Interviewer: The target is a bacterial (2Fe-2S)-binding protein: MVTTDDKRQVAVTIRHQGDERVHKLRRGLGFQALAAAAPTPIEFDCRAADCGICVIRVTEHPEHLSPPTTGERDFLTAMRAAPDERLACQCRVLGDVTVEVDDYGPG

The starting design is a 75-residue minibinder: SDEYLEAMRSIARNLVRRFEELAKQGKKGEEIREIIQEANAEFAALMKEVPSDELARKIRKIKKESHVRIKALAQ

A model of the two together, with the target as the first chain:
């Protein structure tokens, strides 16, 4: 039981405002499962690639996230996202990953 | 440049106002999705005209703030 669950967990590191916190997540789940367990700086609302508040920047291991969905790609284009940006609500986490939540700075 | 930011602030204020009206009526689901989709269409159209990535980033901030506010109002 413990041995099987050990390899099923991934480490999700979330950076925000200079702080860093590591979360454990069962491999294959989405970032929304983290929010259900503890407060995170990632905001969710629409869950359908429709509002963009869940945008994150992937700083380490972007290859450990599921490929962008069609709706995600369309919305990222419309919001003029950078190449390293994803919509967290559209991601499944398949390996250790590091993401940053952007507050867009003051102003 | 301020013209683009003001355009987005207008889109955001209108969305928040429409959300508050629907919430007072106890509306959920479909009608909420409709007003968000209309605001998204206005956002997308505005973003096509924005002359710089820096300004586009500021517009994205306004959009995010409006949705965070709507989420807070929805409890």
């Amino acid at each position: 039981m413990v041995t099987t669950d050990d390899k099923r967990q991934v480490a999700v590191t979330i950076r925000h405002q200079g702080d860093e916190r590591v979360h454990k997540l069962r491999r294959g789940l989405g970032f929304q499962a983290l929010a259900a367990a503890a407060p995170t700086p990632i905001e969710f609302d629409c869950r359908a690639a429709d509002c963009g508040i869940c945008v994150i920047r992937v700083t380490e291991h972007p290859e450990h996230l599921s490929p962008p969905t069609t709706g995600e790609r369309d919305f990222l284009t419309a919001m003029r996202a950078a190449p390293d940006e994803r919509l967290a609500c559209q991601c499944r986490v398949l390996g250790d990953v590091t993401v940053e939540v952007d507050d867009y700075g003051p102003g | 440049s301020d013209e683009y930011l003001e355009a987005m602030r207008s889109i955001a204020r209108n969305l928040v106002r429409r959300f508050e009206e629907l919430a007072k009526q106890g509306k959920k689901g479909e009608e909420i999705r409709e007003i968000i989709q209309e605001a998204n269409a206005e956002f997308a159209a505005l973003m096509k005209e924005v002359p710089s990535d820096e300004l586009a980033r500021k517009i994205r901030k306004i959009k995010k703030e409006s949705h965070v506010r709507i989420k807070a109002l929805a409890q």

Where does it sit?

Designer: On a site made largely of loops, including target E43, D50, I53, R80 and Y104, with F75 and M79 on a helix. Binder helices 2 and 3 face it. Every structure and binding outcome here is computed, and none is measured.

Interviewer: Does A39S, in helix 2, weaken binding?

Designer: No, it is predicted to strengthen it. Neither alanine nor serine keeps a steady hold on the target, so contacts don't explain the gain. This variant becomes the reference, the best design so far, on which further substitutions build.

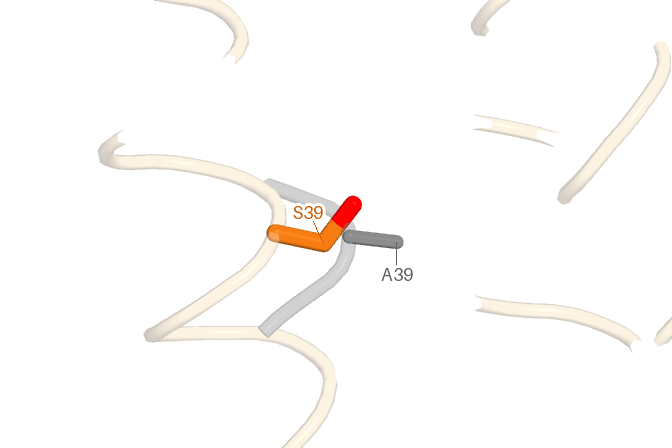
Binder A39S, old side chain gray and new orange, with no target residue (blue in close-ups) near enough to draw. Only one of the repeated predictions is pictured each time, with dashes for its possible hydrogen bonds; a bond that most other predictions lack is treated as absent in the text.

Interviewer: Could M47I in helix 2, with A56L in helix 3, weaken the interaction?

Designer: Yes, the prediction is that it does. I47 still rests against target M79 but stops packing against R80, while L56 keeps alanine's contact with R80. Binder R60 also loses target Y104. The branched side chains may fit less well, though neither can be blamed alone.

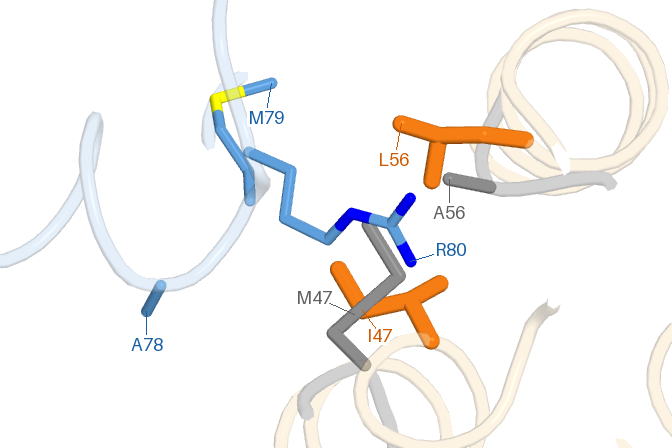
Binder M47I and A56L beside target A78, M79 and R80.

Interviewer: After R57M and R60M in helix 3, does the binder hold on more or less tightly?

Designer: Far less tightly, by prediction. In the reference, these arginines form salt bridges with target D102 and E85 respectively, and both lie against Y104. Methionine cannot pair with those acids, a plausible cause, but the variant cannot be placed reliably on the target.

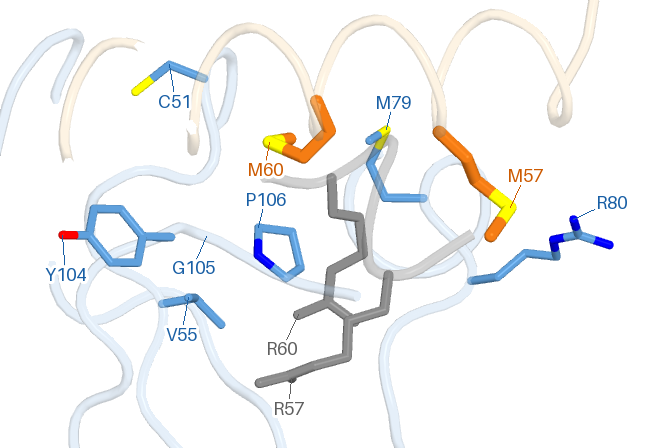
Binder R57M and R60M with target residues including M79, R80 and Y104.

Interviewer: Is binding better after I36A in helix 2, or not?

Designer: No, it is predicted to be much worse. Isoleucine only grazes target D50, and alanine makes no lasting contact. Farther away, binder R57 and R60 stop packing against target Y104, so the isoleucine's bulk may help hold the helices in position.

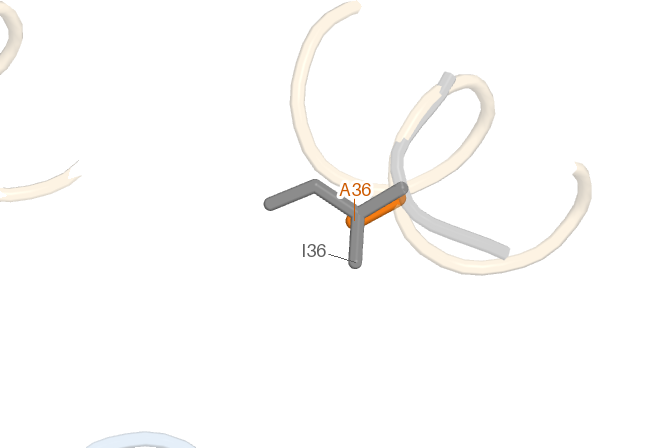
Binder I36A, with the old binder laid onto the new pose and no target residue close enough to show.

Interviewer: How does the variant with D53N and R60Y, both in helix 3, compare with the reference?

Designer: Its predicted affinity falls far short. Binder D53 pairs with target R80, and binder R60 with target E85. Neutral replacements cannot form either salt bridge, which may be why no dependable binding arrangement emerges.

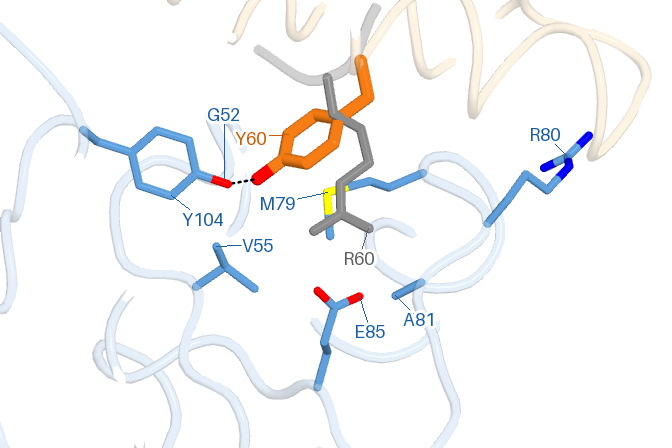
Binder R60Y with target residues including M79, E85 and Y104.

Interviewer: Does V68L, in helix 3, weaken binding?

Designer: No, it greatly strengthens predicted binding, and this variant becomes the reference. Valine touches target I53, whereas leucine lies against both I53 and E43. Its extra carbon probably lets it cover more nonpolar surface, including the glutamate's stem.

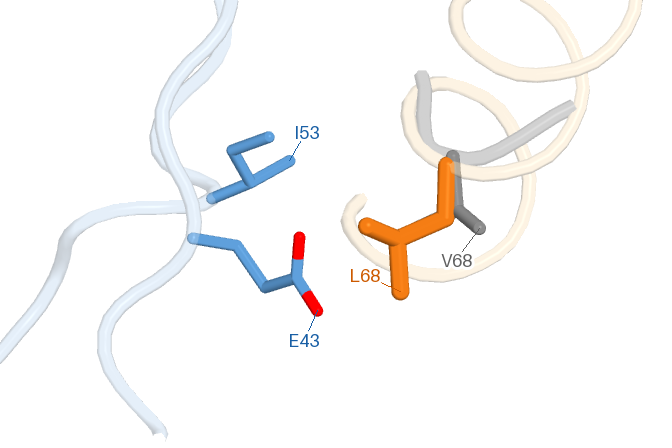
Binder V68L beside target E43 and I53.

Interviewer: Could K61S, in the same helix, weaken the interaction?

Designer: Yes, weaker binding is expected. Serine keeps lysine's contact with target Y104 and hydrogen-bonds to the backbone of Y104 and G105. However, binder R60 loses Y104, and binder R57 loses its salt bridge to target D102. Those losses may outweigh the new bonds.

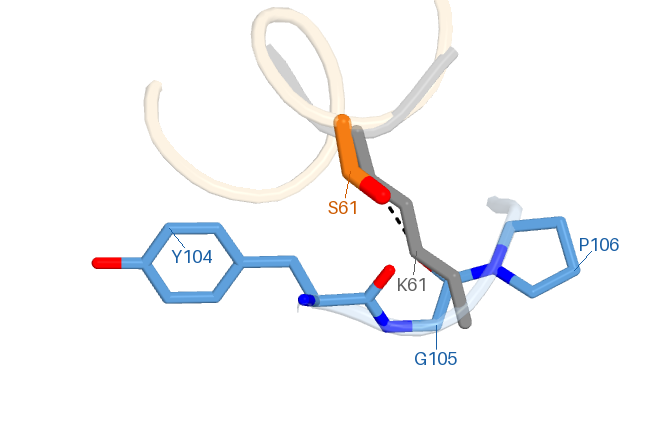
Binder K61S beside target Y104, G105 and P106.

Interviewer: After E21D in helix 1, is binding tighter or looser?

Designer: Apparently neither; the prediction is about the same. Neither acid has a steady partner on the target, so shortening the side chain plausibly matters little.

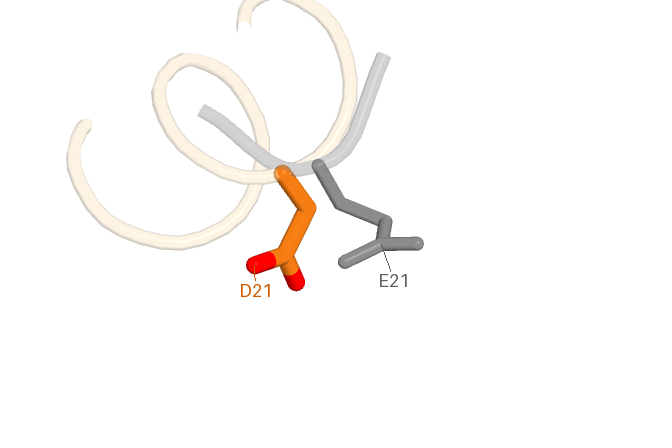
Binder E21D, with no target residue within drawing range.

Interviewer: Is binding better after E38D in helix 2, or not?

Designer: Not better; it is essentially unchanged as modelled. This position also keeps its charge and has no stable target contact either way. Neither aspartate substitution is carried forward.

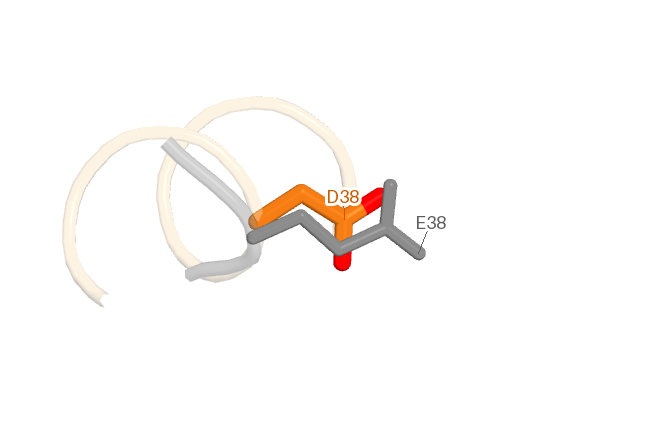
Binder E38D, with no target residue near enough to appear.

Interviewer: How does the variant with F43V in helix 2 and A56V in helix 3 compare in affinity?

Designer: It outperforms the reference in the predictions, and both substitutions stay. Binder position 43 still meets target M79, and position 56 still meets target R80. Binder R33 gains a salt bridge to target D50, and binder N40 now reaches M79. Perhaps removing the bulky ring lets helix 2 settle differently, but this variant cannot separate the two effects.

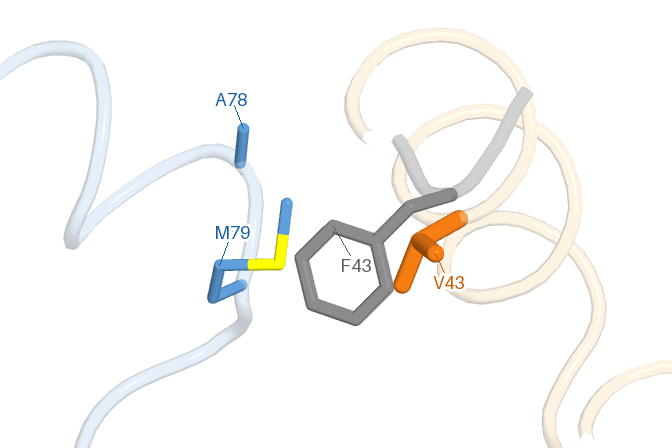
Binder F43V beside target A78 and M79.

Interviewer: Does M47R weaken binding?

Designer: Yes, severely, according to the prediction. Methionine lies against target M79 and R80. Arginine keeps M79 but trades R80 for target G107, and the binder shifts, with its R33, I36 and N40 losing their contacts to target D50. A positive charge may be unwelcome so near target R80.

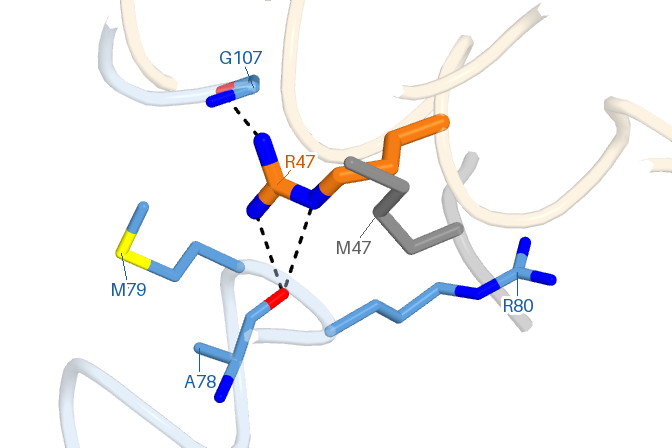
Binder M47R with target A78, M79, R80 and G107.

Interviewer: Could S10R in helix 1, with V56A, weaken the interaction?

Designer: Unlikely; it is expected to stay similar, and the reference stands. Binder position 10 has no steady target contact either way, and alanine meets target R80 as valine does. That hints that F43V supplies the earlier gain, though S10R clouds the comparison.

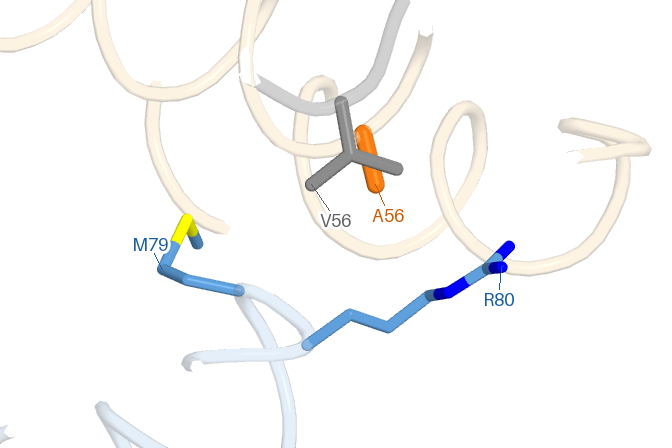
Binder V56A beside target M79 and R80.

Interviewer: After R60E and K61E, does the binder bind more or less avidly?

Designer: Far less avidly, the prediction suggests, with no trustworthy placement on the target. Both original residues lean on target Y104, and R60 pairs with target E85. Reversing their charges probably brings repulsion from E85 and nearby acids. Every variant replacing R60 fares much worse, though each also carries another substitution.

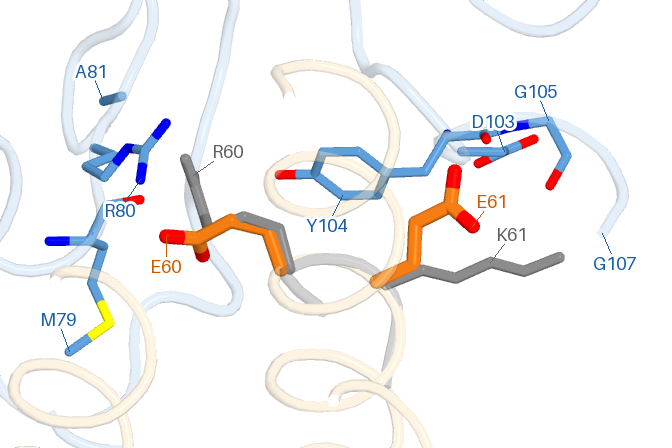
Binder R60E and K61E laid onto the earlier design's pose, near target residues including M79, D103 and Y104.

Interviewer: Is binding better after K61F, or not?

Designer: Not better; computed binding is about level, so lysine stays. Phenylalanine gives up the hydrogen bond to the backbone of target G105 but lies along Y104, G105 and P106. Taken with K61S, this suggests that size matters more than charge here.

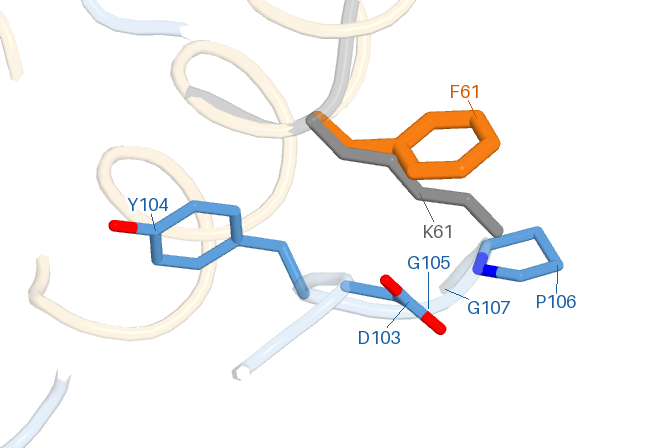
Binder K61F beside the target loop from D103 to G107.

Interviewer: How does R33K, in helix 2, compare with the reference?

Designer: It matches it closely in predicted affinity and isn't kept. Arginine's salt bridge to target D50 dwindles to a glancing contact, while binder H67 gains a hydrogen bond to target D45. The bridge may be dispensable, or its loss offset.

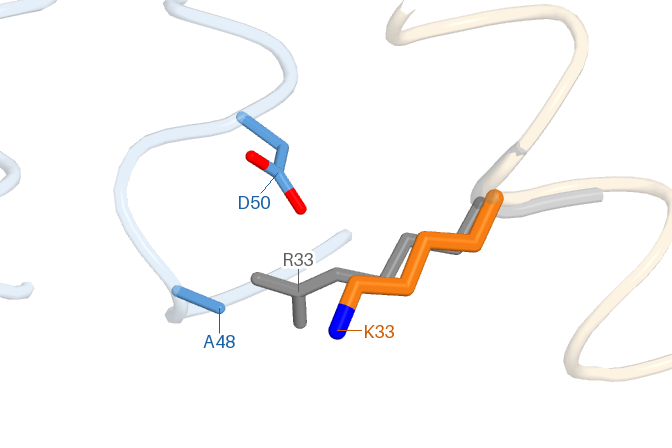
Binder R33K beside target A48 and D50.

Interviewer: Does K63N, in helix 3, weaken binding?

Designer: No, predicted binding looks unaffected, and the reference stays. Lysine lies across target F75 and M79, whereas the shorter asparagine only brushes target C51 and M79. Binder D53 also loses its salt bridge to target R80. New packing against target A78 and A81 may compensate.

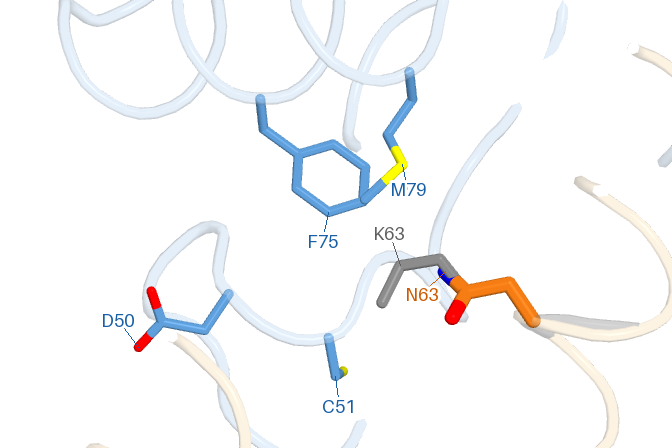
Binder K63N with target D50, C51, F75 and M79.

Interviewer: Could S52W, in the loop before helix 3, together with L68H weaken the interaction?

Designer: Yes, a large loss is predicted. Binder position 52 hardly reaches target R80 with either side chain. H68 hydrogen-bonds to target E43 but loses leucine's packing against I53. Given V68L, that lost nonpolar contact is the likelier cause, although tryptophan may contribute.

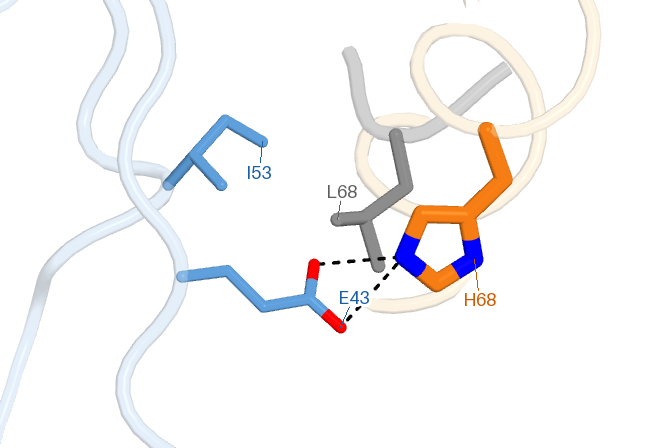
Binder L68H beside target E43 and I53.

Interviewer: Which design comes out best overall?

Designer: The one carrying A39S, F43V, A56V and V68L, predicted to bind far better than the start, with a confidently modelled interface: SDEYLEAMRSIARNLVRRFEELAKQGKKGEEIREIIQESNAEVAALMKEVPSDELVRKIRKIKKESHLRIKALAQ

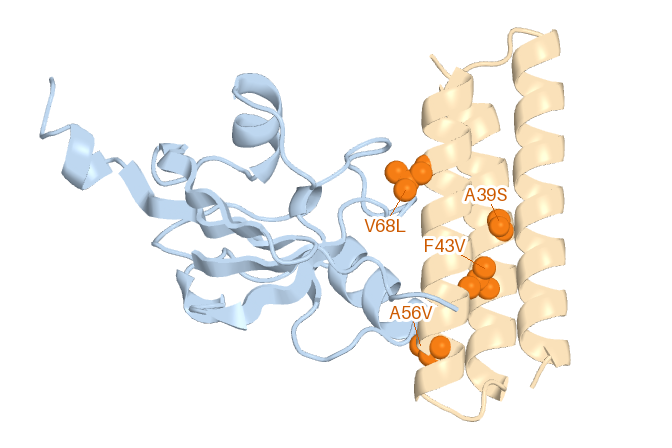
The final complex, target pale blue and binder pale orange, with side chains changed from the start as orange spheres.

Interviewer: What does this target want from a binder?

Designer: The predictions favor a helix 3 that offers arginines at 57 and 60 to target D102, E85 and Y104, a large side chain at 61 against Y104, and leucine at 68 against target I53 and E43. On helix 2, they favor isoleucine at 36, methionine at 47 across target M79 and R80, and probably valine at 43. Serine at 39 helps for no visible reason.

Binder positions 21, 33, 38 and 63 tolerate the substitutions tried. The predictions argue against shrinking 36 or 61 to alanine or serine respectively, and against arginine at 47. On the evidence of paired substitutions, they also discourage histidine at 68 and removing or reversing the positive charge around 60.